The target was a SnoaL-like domain-containing protein.

Target sequence: MPDRDIVEAFAKRLENGDFVGAIEQFYMPDAATYENNAAPTVGRDKLADKERGVLAAFKQVTAVRLGSSLIDGDIVASRWKFSFTNAEGVTRTLEEVAWQTWRGNEIIEERFFYDPKQLGR

Starting nanobody, numbered sequentially rather than by an antibody scheme: EVQLLESGGGEVQPGGSLRLSCAASGFSIVFAYLHWYRQAPGKQREWVSTIDMLGNTDYAESVKGRFTISRDNAKNTLYLQMSSLRAEDTAVYYCARDDEEDDDELVWGQGTLVTVKP

A model of the two together, with the target as the first chain:
């Protein structure tokens, strides 16, 4: 069961824009993430590399947590709003739920749930 | 006007490698859903791979582990790195993007021919 203070520290790291640092500090080496029902990205290093690619693609990426994180045992669920701004100043937003399984104070599994139409699909 | 232009096709021996490029103009690829499709002679066009704005990729089972989709946002260009090529990979390869106003439509390039010698 993760400590609420650690869950809040994780959320603060994202809201400060340090997405790669959050992956490196709060995810287990073999953590897996899922986008909806797609095949997972497995491994903290692969997750960090994928995130670096996203950050390099945009002029700015920001995150705001929508409300408080819900904690039940090893499960943490949070609503997030991400904003992606391109070099021309156009911004696209993504609202999603992050459903996480924690092992102690580290994340072992995370699944993002969202309507793909937000990504222009 | 939106345009997609494929290049990099050619003849290659079995087991060889090629990198296909798709230069986009008239839109920024950064927000787009981008795809590779291919069409072998006498067959229907089939999906090969997709990349989205978050960097999520997906592949047809027949190409997993051999093909890699990627993009270079500074060059506004989509890529398909193909390795361990087989005769069944011989096809015209097309890049495509989703039409923002009609989710049942794709905007297509003109295609580039890849021939894997027997």
């Amino acid at each position: 069961m993760p400590d609420r203070d650690i869950v809040e520290a994780f959320a603060k790291r994202l809201e400060n824009g340090d997405f790669v640092g959050a992956i490196e500090q709060f995810y287990m080496p073999d953590a897996a993430t899922y986008e909806n029902n797609a095949a997972p990205t497995v491994g903290r290093d692969k997750l960090a590399d994928k995130e670096r690619g996203v950050l390099a693609a945009f002029k700015q990426v920001t995150a705001v947590r929508l409300g408080s994180s819900l904690i039940d045992g090893d499960i943490v669920a949070s609503r997030w709003k991400f904003s992606f701004t391109n070099a021309e100043g156009v911004t696209r937003t993504l609202e999603e739920v992050a459903w996480q399984t924690w092992r102690g104070n580290e994340i072992i599994e995370e699944r993002f749930f969202y309507d793909p139409k937000q990504l222009g699909r | 006007e939106v345009q997609l232009l494929e290049s990099g096709g050619g003849e290659v021996q079995p087991g060889g490698s090629l990198r296909l490029s798709c230069a986009a103009s008239g839109f920024s690829i950064v927000f787009a859903y981008l795809h590779w499709y291919r069409q072998a002679p006498g067959k229907q066009r089939e999906w090969v791979s997709t990349i989205d704005m978050l960097g999520n990729t997906d592949y047809a089972e027949s190409v997993k582990g051999r093909f890699t989709i990627s993009r270079d946002n500074a060059k506004n260009t989509l890529y398909l790195q193909m390795s361990s090529l087989r005769a069944e990979d011989t096809a015209v390869y097309y890049c495509a993007r989703d039409d923002e106003e009609d989710d049942d439509e794709l905007v297509w390039g003109q295609g580039t021919l890849v021939t894997v010698k027997p």

All structures, and all gains, losses and neutral effects on binding, were computed rather than measured.

## Variant 1: F31L

F31, in the binder's CDR1, lay against target F58, F84, N86, V90 and R92, with a backbone hydrogen bond to R92. For the F31L variant, predicted binding persisted essentially unchanged, and the parent sequence was kept.

Leucine lost target F84 and N86 but held the other contacts, while binder D98 gained a salt bridge to target R121. A smaller hydrophobic side chain apparently did much of the ring's job.

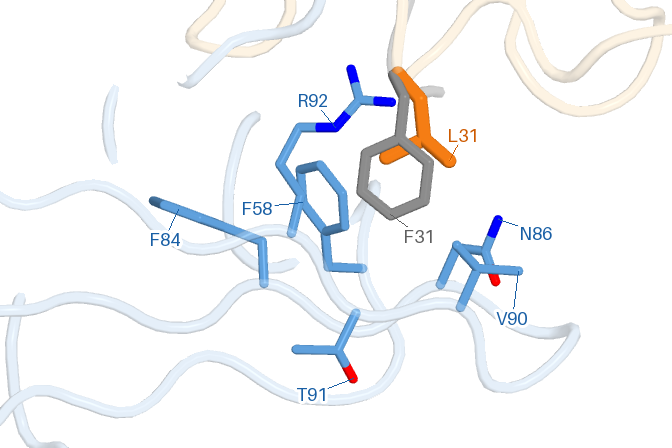
F31L beside target F58, F84, N86, V90 and R92, with the old side chain gray, the new one orange and target residues blue. Only one of the repeated predictions is pictured each time, with dashes for its possible hydrogen bonds; only those that persist from model to model count as bonds in the text.

## Variant 2: L54F and N56Y

In CDR2, binder L54 touched target F84 and L119, while binder N56 met target E35 and hydrogen-bonded to K50. For binding to the target, L54F with N56Y was predicted to be very harmful.

The variant could not be placed reliably on the target. Two added rings may have crowded the interface, although either substitution could have been responsible.

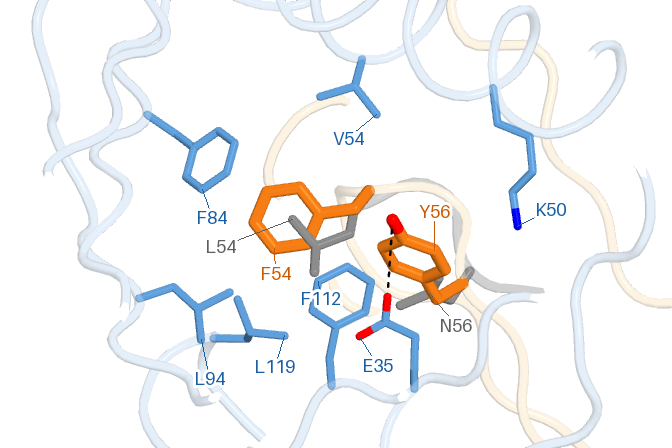
L54F and N56Y with target E35, K50, F84 and L119.

## Variant 3: S28L

Binder S28, in CDR1, only grazed target N86. Once S28L was introduced, the nanobody became a weaker binder in the prediction.

No dependable model of the complex emerged to explain this. Leucine may have been too bulky or too greasy for a polar edge of the site.

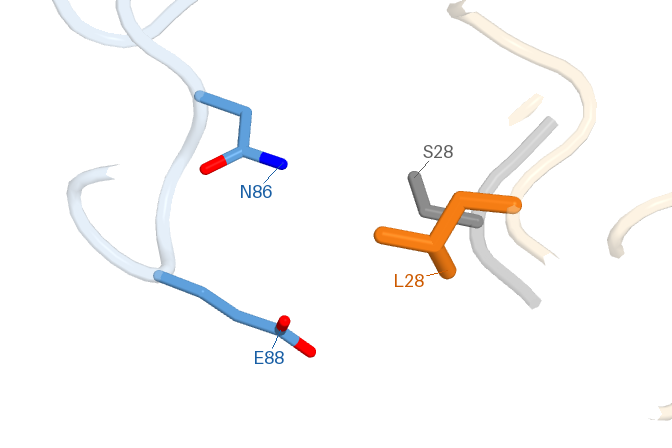
S28L with target N86 and E88.

## Variant 4: L54P

L54P replaced the CDR2 leucine that rested on target F84 and L119. Summed up briefly, its predicted binding was far worse.

The binding geometry became uncertain. Proline lacks leucine's reach and restricts the backbone, so it probably removed hydrophobic contact, distorted the loop, or both.

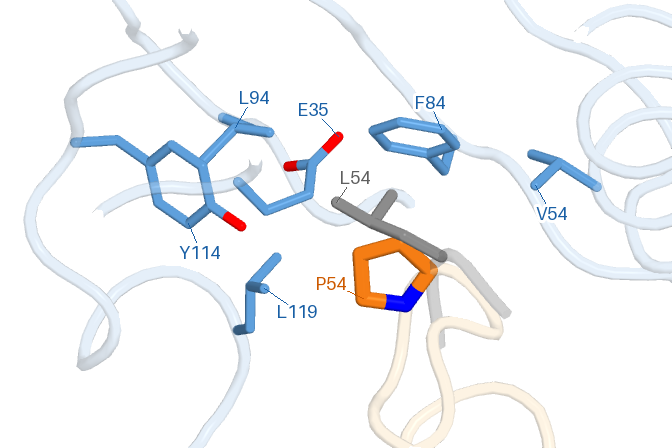
L54P, laid onto the parent's pose, with target V54, F84, L94 and L119.

## Variant 5: V30A and Y33V

In CDR1, binder V30 contacted target F58, and binder Y33 lay against target L119 and R121. The pairing of V30A and Y33V was worth a look, because it improved predicted binding. This variant became the parent sequence.

A30 still reached target F58, while V33 touched target G120 and R121. Smaller side chains may have let the loop settle more comfortably, but neither substitution could be credited alone.

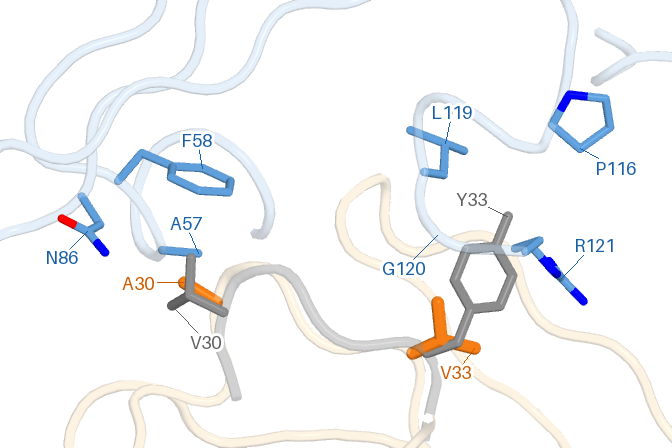
V30A and Y33V with target F58, L119, G120 and R121.

## Variant 6: A30M

The binder's new A30 sat against target F58. For the A30M variant, predicted binding deteriorated sharply, and alanine stayed.

No trustworthy binding arrangement was found. Since both valine and alanine had fitted here, the likely problem was a lack of room for methionine's longer chain.

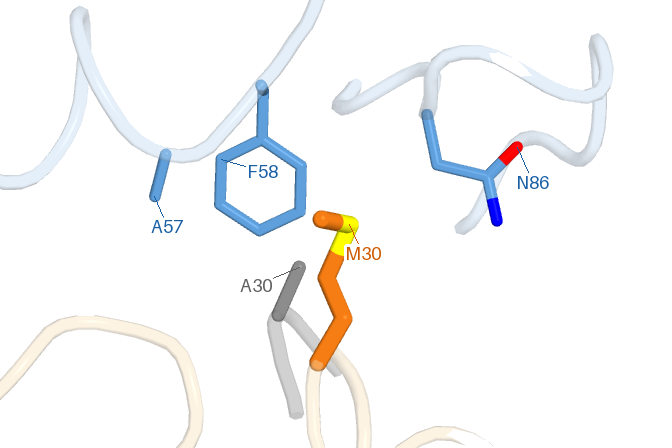
A30M with target A57, F58 and N86.

## Variant 7: G55L

Binder G55, in CDR2, made only faint contact with K50 and V54 on a target helix. For binding to the target, G55L was predicted to be beneficial, and it joined the parent sequence.

Leucine packed against target K50, G53 and V54. A helical glycine leaves space between its neighbors, and leucine plausibly filled it, covering the valine and the hydrocarbon stem of the lysine.

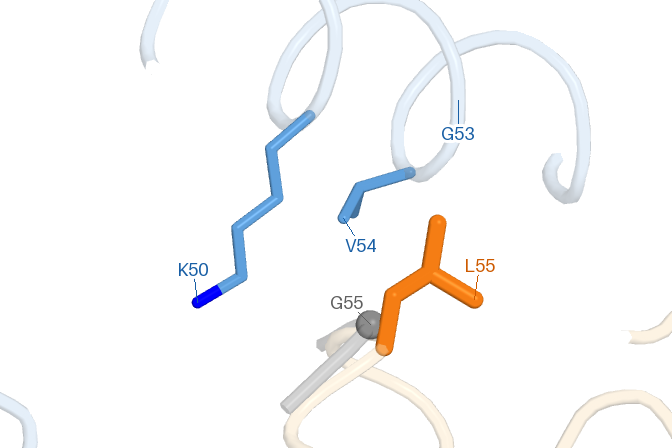
G55L with target K50, G53 and V54.

## Variant 8: D52S and L54W

In CDR2, binder D52 formed a salt bridge with target R121, and binder L54 touched target F84 and L119. Once D52S and L54W were introduced, the nanobody was expected to be a much weaker binder.

S52 had no stable partner. W54 reached target E35, F84, L94 and L119 and hydrogen-bonded to Y114, but binder F31, V33 and M53 lost target V90, G120 and F84, respectively. Tryptophan's new contacts apparently could not repay the missing salt bridge and the disturbed packing.

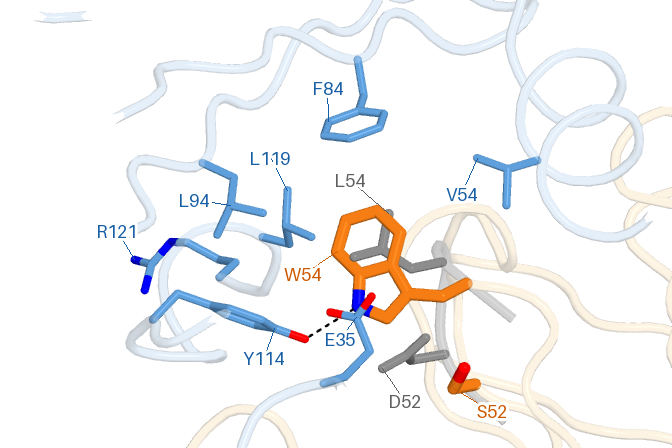
D52S and L54W with target E35, F84, L94, Y114, L119 and R121.

## Variant 9: L55G and E105D

Binder L55 covered target K50, G53 and V54, whereas E105 in CDR3 had no lasting target contact. In a word, the prediction for L55G with E105D was worse.

G55 scarcely reached the helix, and D105 remained unengaged. Binder L54 gained target L94, but binder V33 lost target G120, and binder D58 lost a salt bridge to target R121. Undoing the favorable G55L was the likeliest cause, although E105D was not tested separately.

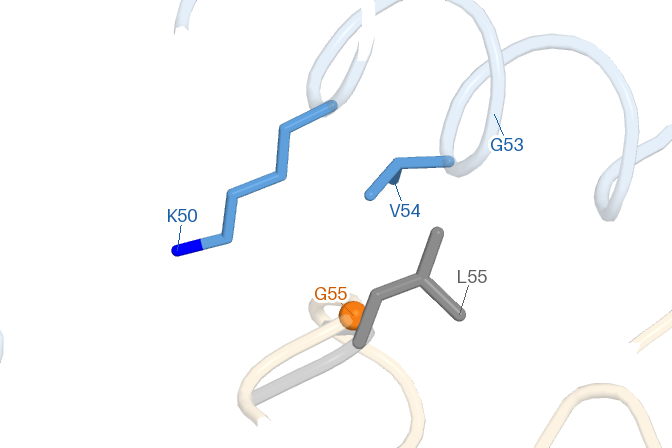
L55G with target K50, G53 and V54.

## Variant 10: L54D and L55H

Binder L54 rested on target F84 and L119, and its neighbor L55 on target K50, G53 and V54. L54D with L55H deserved attention because it severely impaired modelled binding.

The new contacts could not be established. Burying aspartate among hydrophobic residues is generally costly, which offered one explanation, and histidine may also have suited the helix less well than leucine.

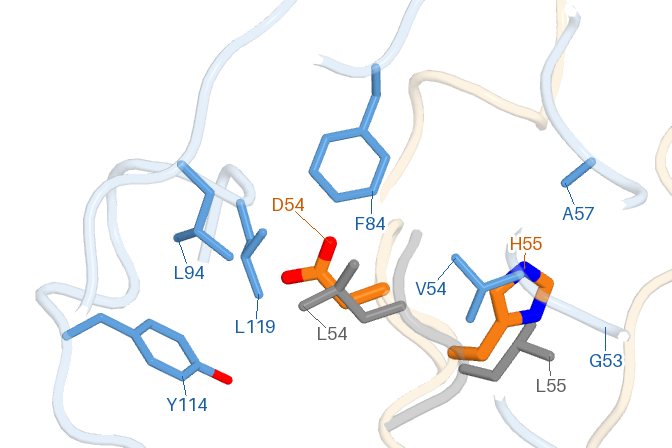
L54D and L55H, laid onto the parent's pose, with target G53, V54, F84 and L119.

## Variant 11: D52S

This time binder D52, which paired with target R121, was changed alone. For the D52S variant, computed binding deteriorated.

Serine made no consistent contact. Binder D58 also lost its bridge to target R121, binder V33 lost target G120, and binder N56 lost a hydrogen bond to target Y114, although framework N73 gained one to the backbone of target A57. The aspartate probably helped hold the target's terminal arginine in place. The larger drop in variant 8 suggested that L54W had added a cost of its own.

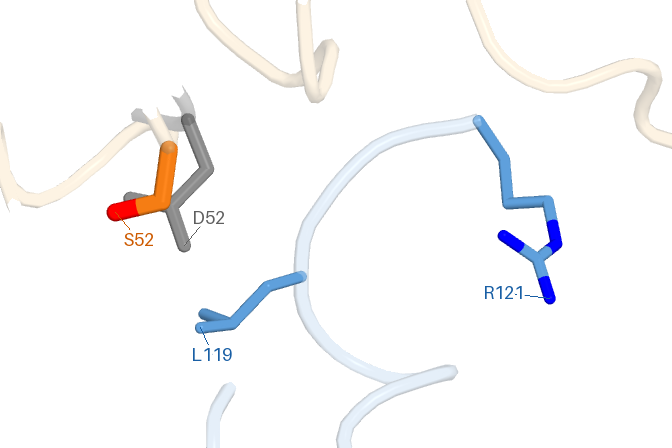
D52S with target L119 and R121.

## Variant 12: M53L and L55E

Binder M53, in CDR2, nestled against target F58, F84 and L119, while binder L55 covered target K50, G53 and V54. For predicted binding, M53L with L55E was harmful.

L53 kept methionine's partners, whereas E55 lost target G53 and formed no salt bridge with K50. The helix seemed to prefer hydrophobic cover to a complementary charge, though a poorer fit of the branched L53 could not be excluded.

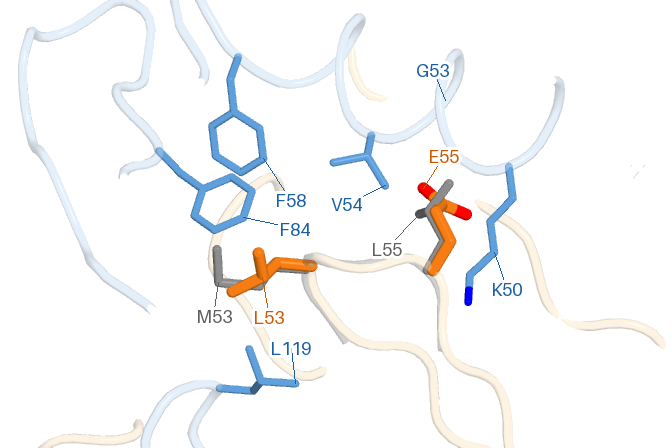
M53L and L55E with target K50, G53, V54, F58, F84 and L119.

## Variant 13: F31K

Binder F31 occupied the patch formed by target F58, F84, N86, V90 and R92. Once F31K was introduced, the nanobody became a far weaker binder by computational estimate.

Its position on the target was unresolved. Unlike the tolerated leucine, lysine would have brought a positive charge into a largely hydrophobic patch beside an arginine, a likely reason for the difference.

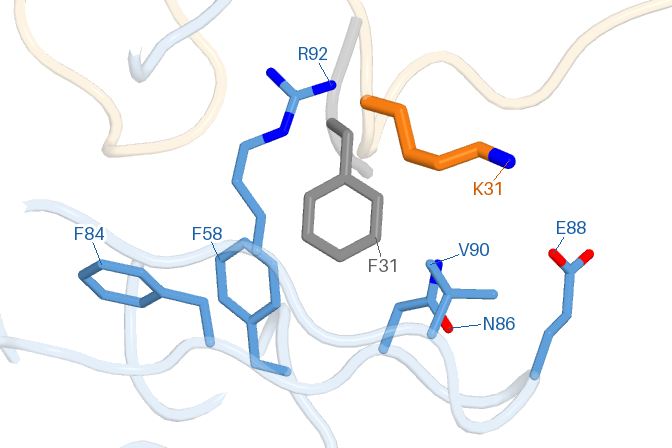
F31K with target F58, F84, V90 and R92.

## Variant 14: V33Q and N56H

Binder V33 touched target G120 and R121, while binder N56 met target E35 and hydrogen-bonded to K50 and Y114. Put in one word, the computed result of V33Q with N56H was worse.

Q33 lost target G120, and H56 kept target E35 and K50 but lost the bond to Y114. Among other rearrangements, binder F31 gained target T91, binder L55 lost target K50, and binder D58 lost its bridge to target R121. Either larger side chain might have unsettled this network.

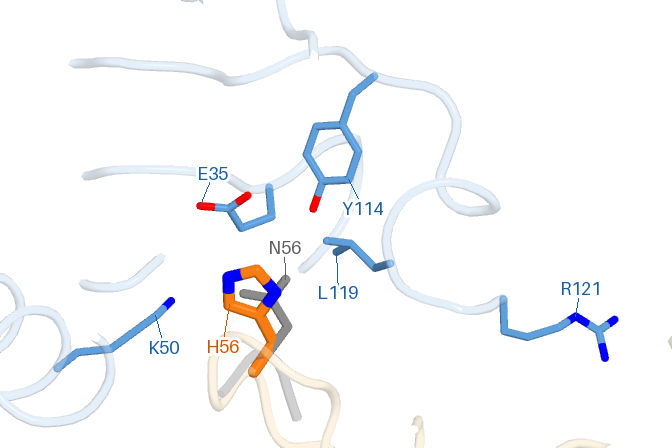
N56H with target E35, K50 and Y114.

## Variant 15: F31Y and D52Y

Binder F31 lay among target F58, F84, N86, V90 and R92, and binder D52 bridged to target R121. F31Y with D52Y merited a look because it greatly impaired predicted binding.

The binder shifted on the target. Y31 hydrogen-bonded to the backbone of target F84, N86 and V90, but Y52 merely brushed target A38. Binder V33 and L54 lost target G120 and L119, respectively, and binder N56 lost its bond to target K50. The new hydrogen bonds apparently did not offset these losses and the broken salt bridge.

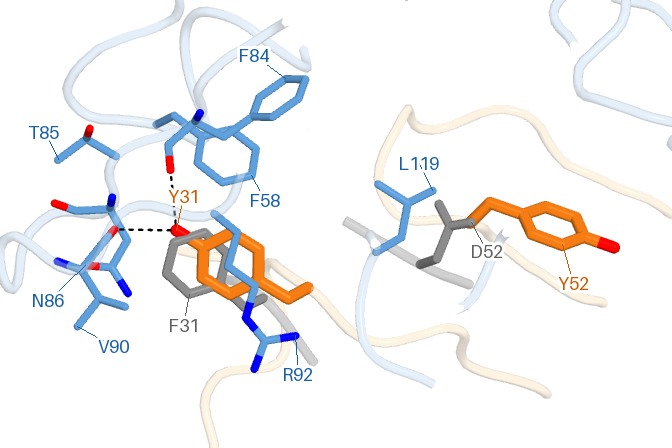
F31Y and D52Y with target F58, F84, N86, V90 and R92.

## Variant 16: D58E

Binder D58, in CDR2, formed a salt bridge with target R121. For the D58E variant, modelled binding stayed about the same, so the parent sequence was retained.

Glutamate preserved the bridge, suggesting that this position could accommodate an acid of either length.

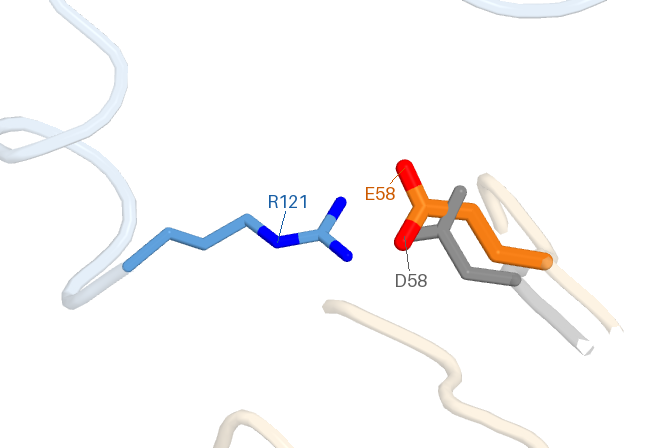
D58E with target R121.

## Variant 17: S28T and D98T

Binder S28 in CDR1 lightly touched target E88, and binder D98 in CDR3 just reached target G120. For binding to the target, S28T with D98T was computed to be beneficial, and both entered the parent sequence.

T28 skimmed target N86 and E88, and T98 remained marginally in touch with target G120. These slight contacts did not explain the gain or reveal which substitution mattered.

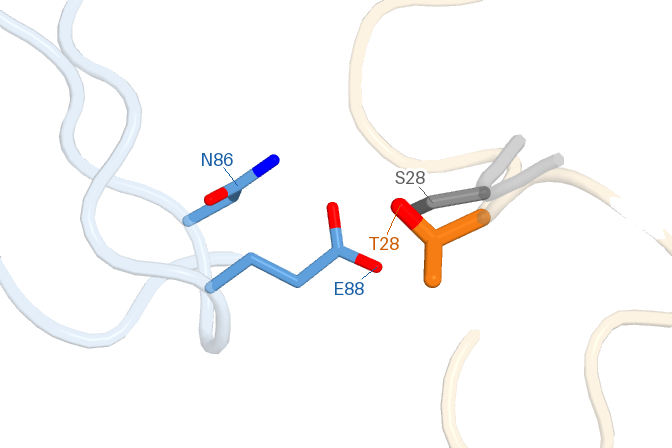
S28T with target N86 and E88.

## Variant 18: V33D and M53W

Binder V33 contacted target G120, and binder M53 lay against target F58, F84 and L119. Once V33D and M53W were introduced, the nanobody was predicted to bind much more weakly.

D33 formed a salt bridge with target R121, while W53 added target R92 and a hydrogen bond to the L119 backbone. Binder N73 also bonded to the backbone of target A57. However, binder A30, L55 and N56 lost their interactions with target F58, K50 and Y114, respectively. Tryptophan's bulk, or another acid near binder D52, may have strained the fit.

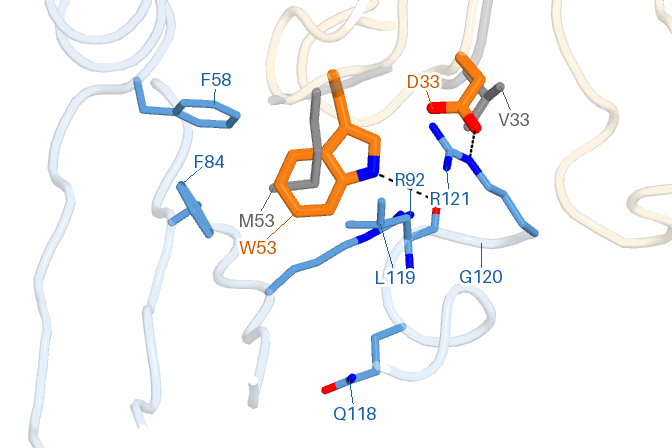
V33D and M53W with target F58, F84, R92, L119, G120 and R121.

## What the predictions favored

The best design was variant 17, which carried S28T, V30A, Y33V, G55L and D98T. It was predicted to bind far better than the starting nanobody, and its interface was modelled with confidence.

Final sequence: EVQLLESGGGEVQPGGSLRLSCAASGFTIAFAVLHWYRQAPGKQREWVSTIDMLLNTDYAESVKGRFTISRDNAKNTLYLQMSSLRAEDTAVYYCARTDEEDDDELVWGQGTLVTVKP

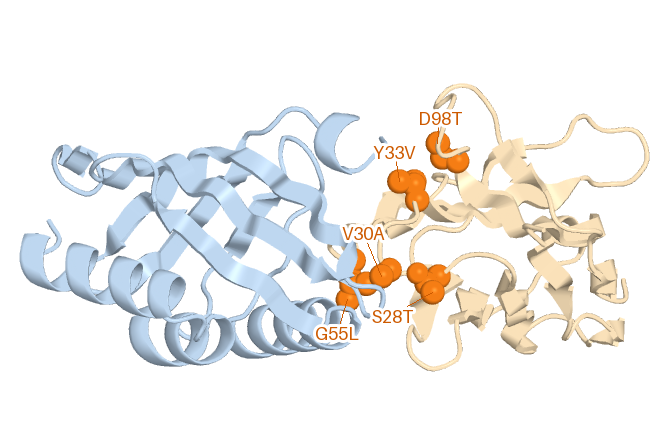
The final complex, with the target pale blue, the binder pale orange and the side chains that differ from the start as orange spheres.

The predictions favored a hydrophobic center, with binder F31, M53 and L54 covering target F58, F84 and L119. Leucine was an acceptable alternative at binder position 31, and a leucine at 55 extended the packing onto the target helix. Nearby, the preferred binder residues were compact: alanine at 30 together with valine at 33, and threonines as a pair at 28 and 98.

Around that center, the models favored specific polar partners. Binder D52 and an acid at 58 held target R121, while binder N56 hydrogen-bonded to target K50 and Y114. Binder E100 and D103 formed salt bridges with target R92 and K117, respectively, although their importance was not tested.

The changes to avoid in the binder were leucine at 28, methionine at 30, lysine at 31, proline at 54 and loss of the acid at 52. Combinations that put aromatic rings at 52, 53, 54 or 56, or acids at 33, 54 or 55, also fared poorly. Extra contacts generally brought no predicted benefit when they came at the expense of existing packing and salt bridges.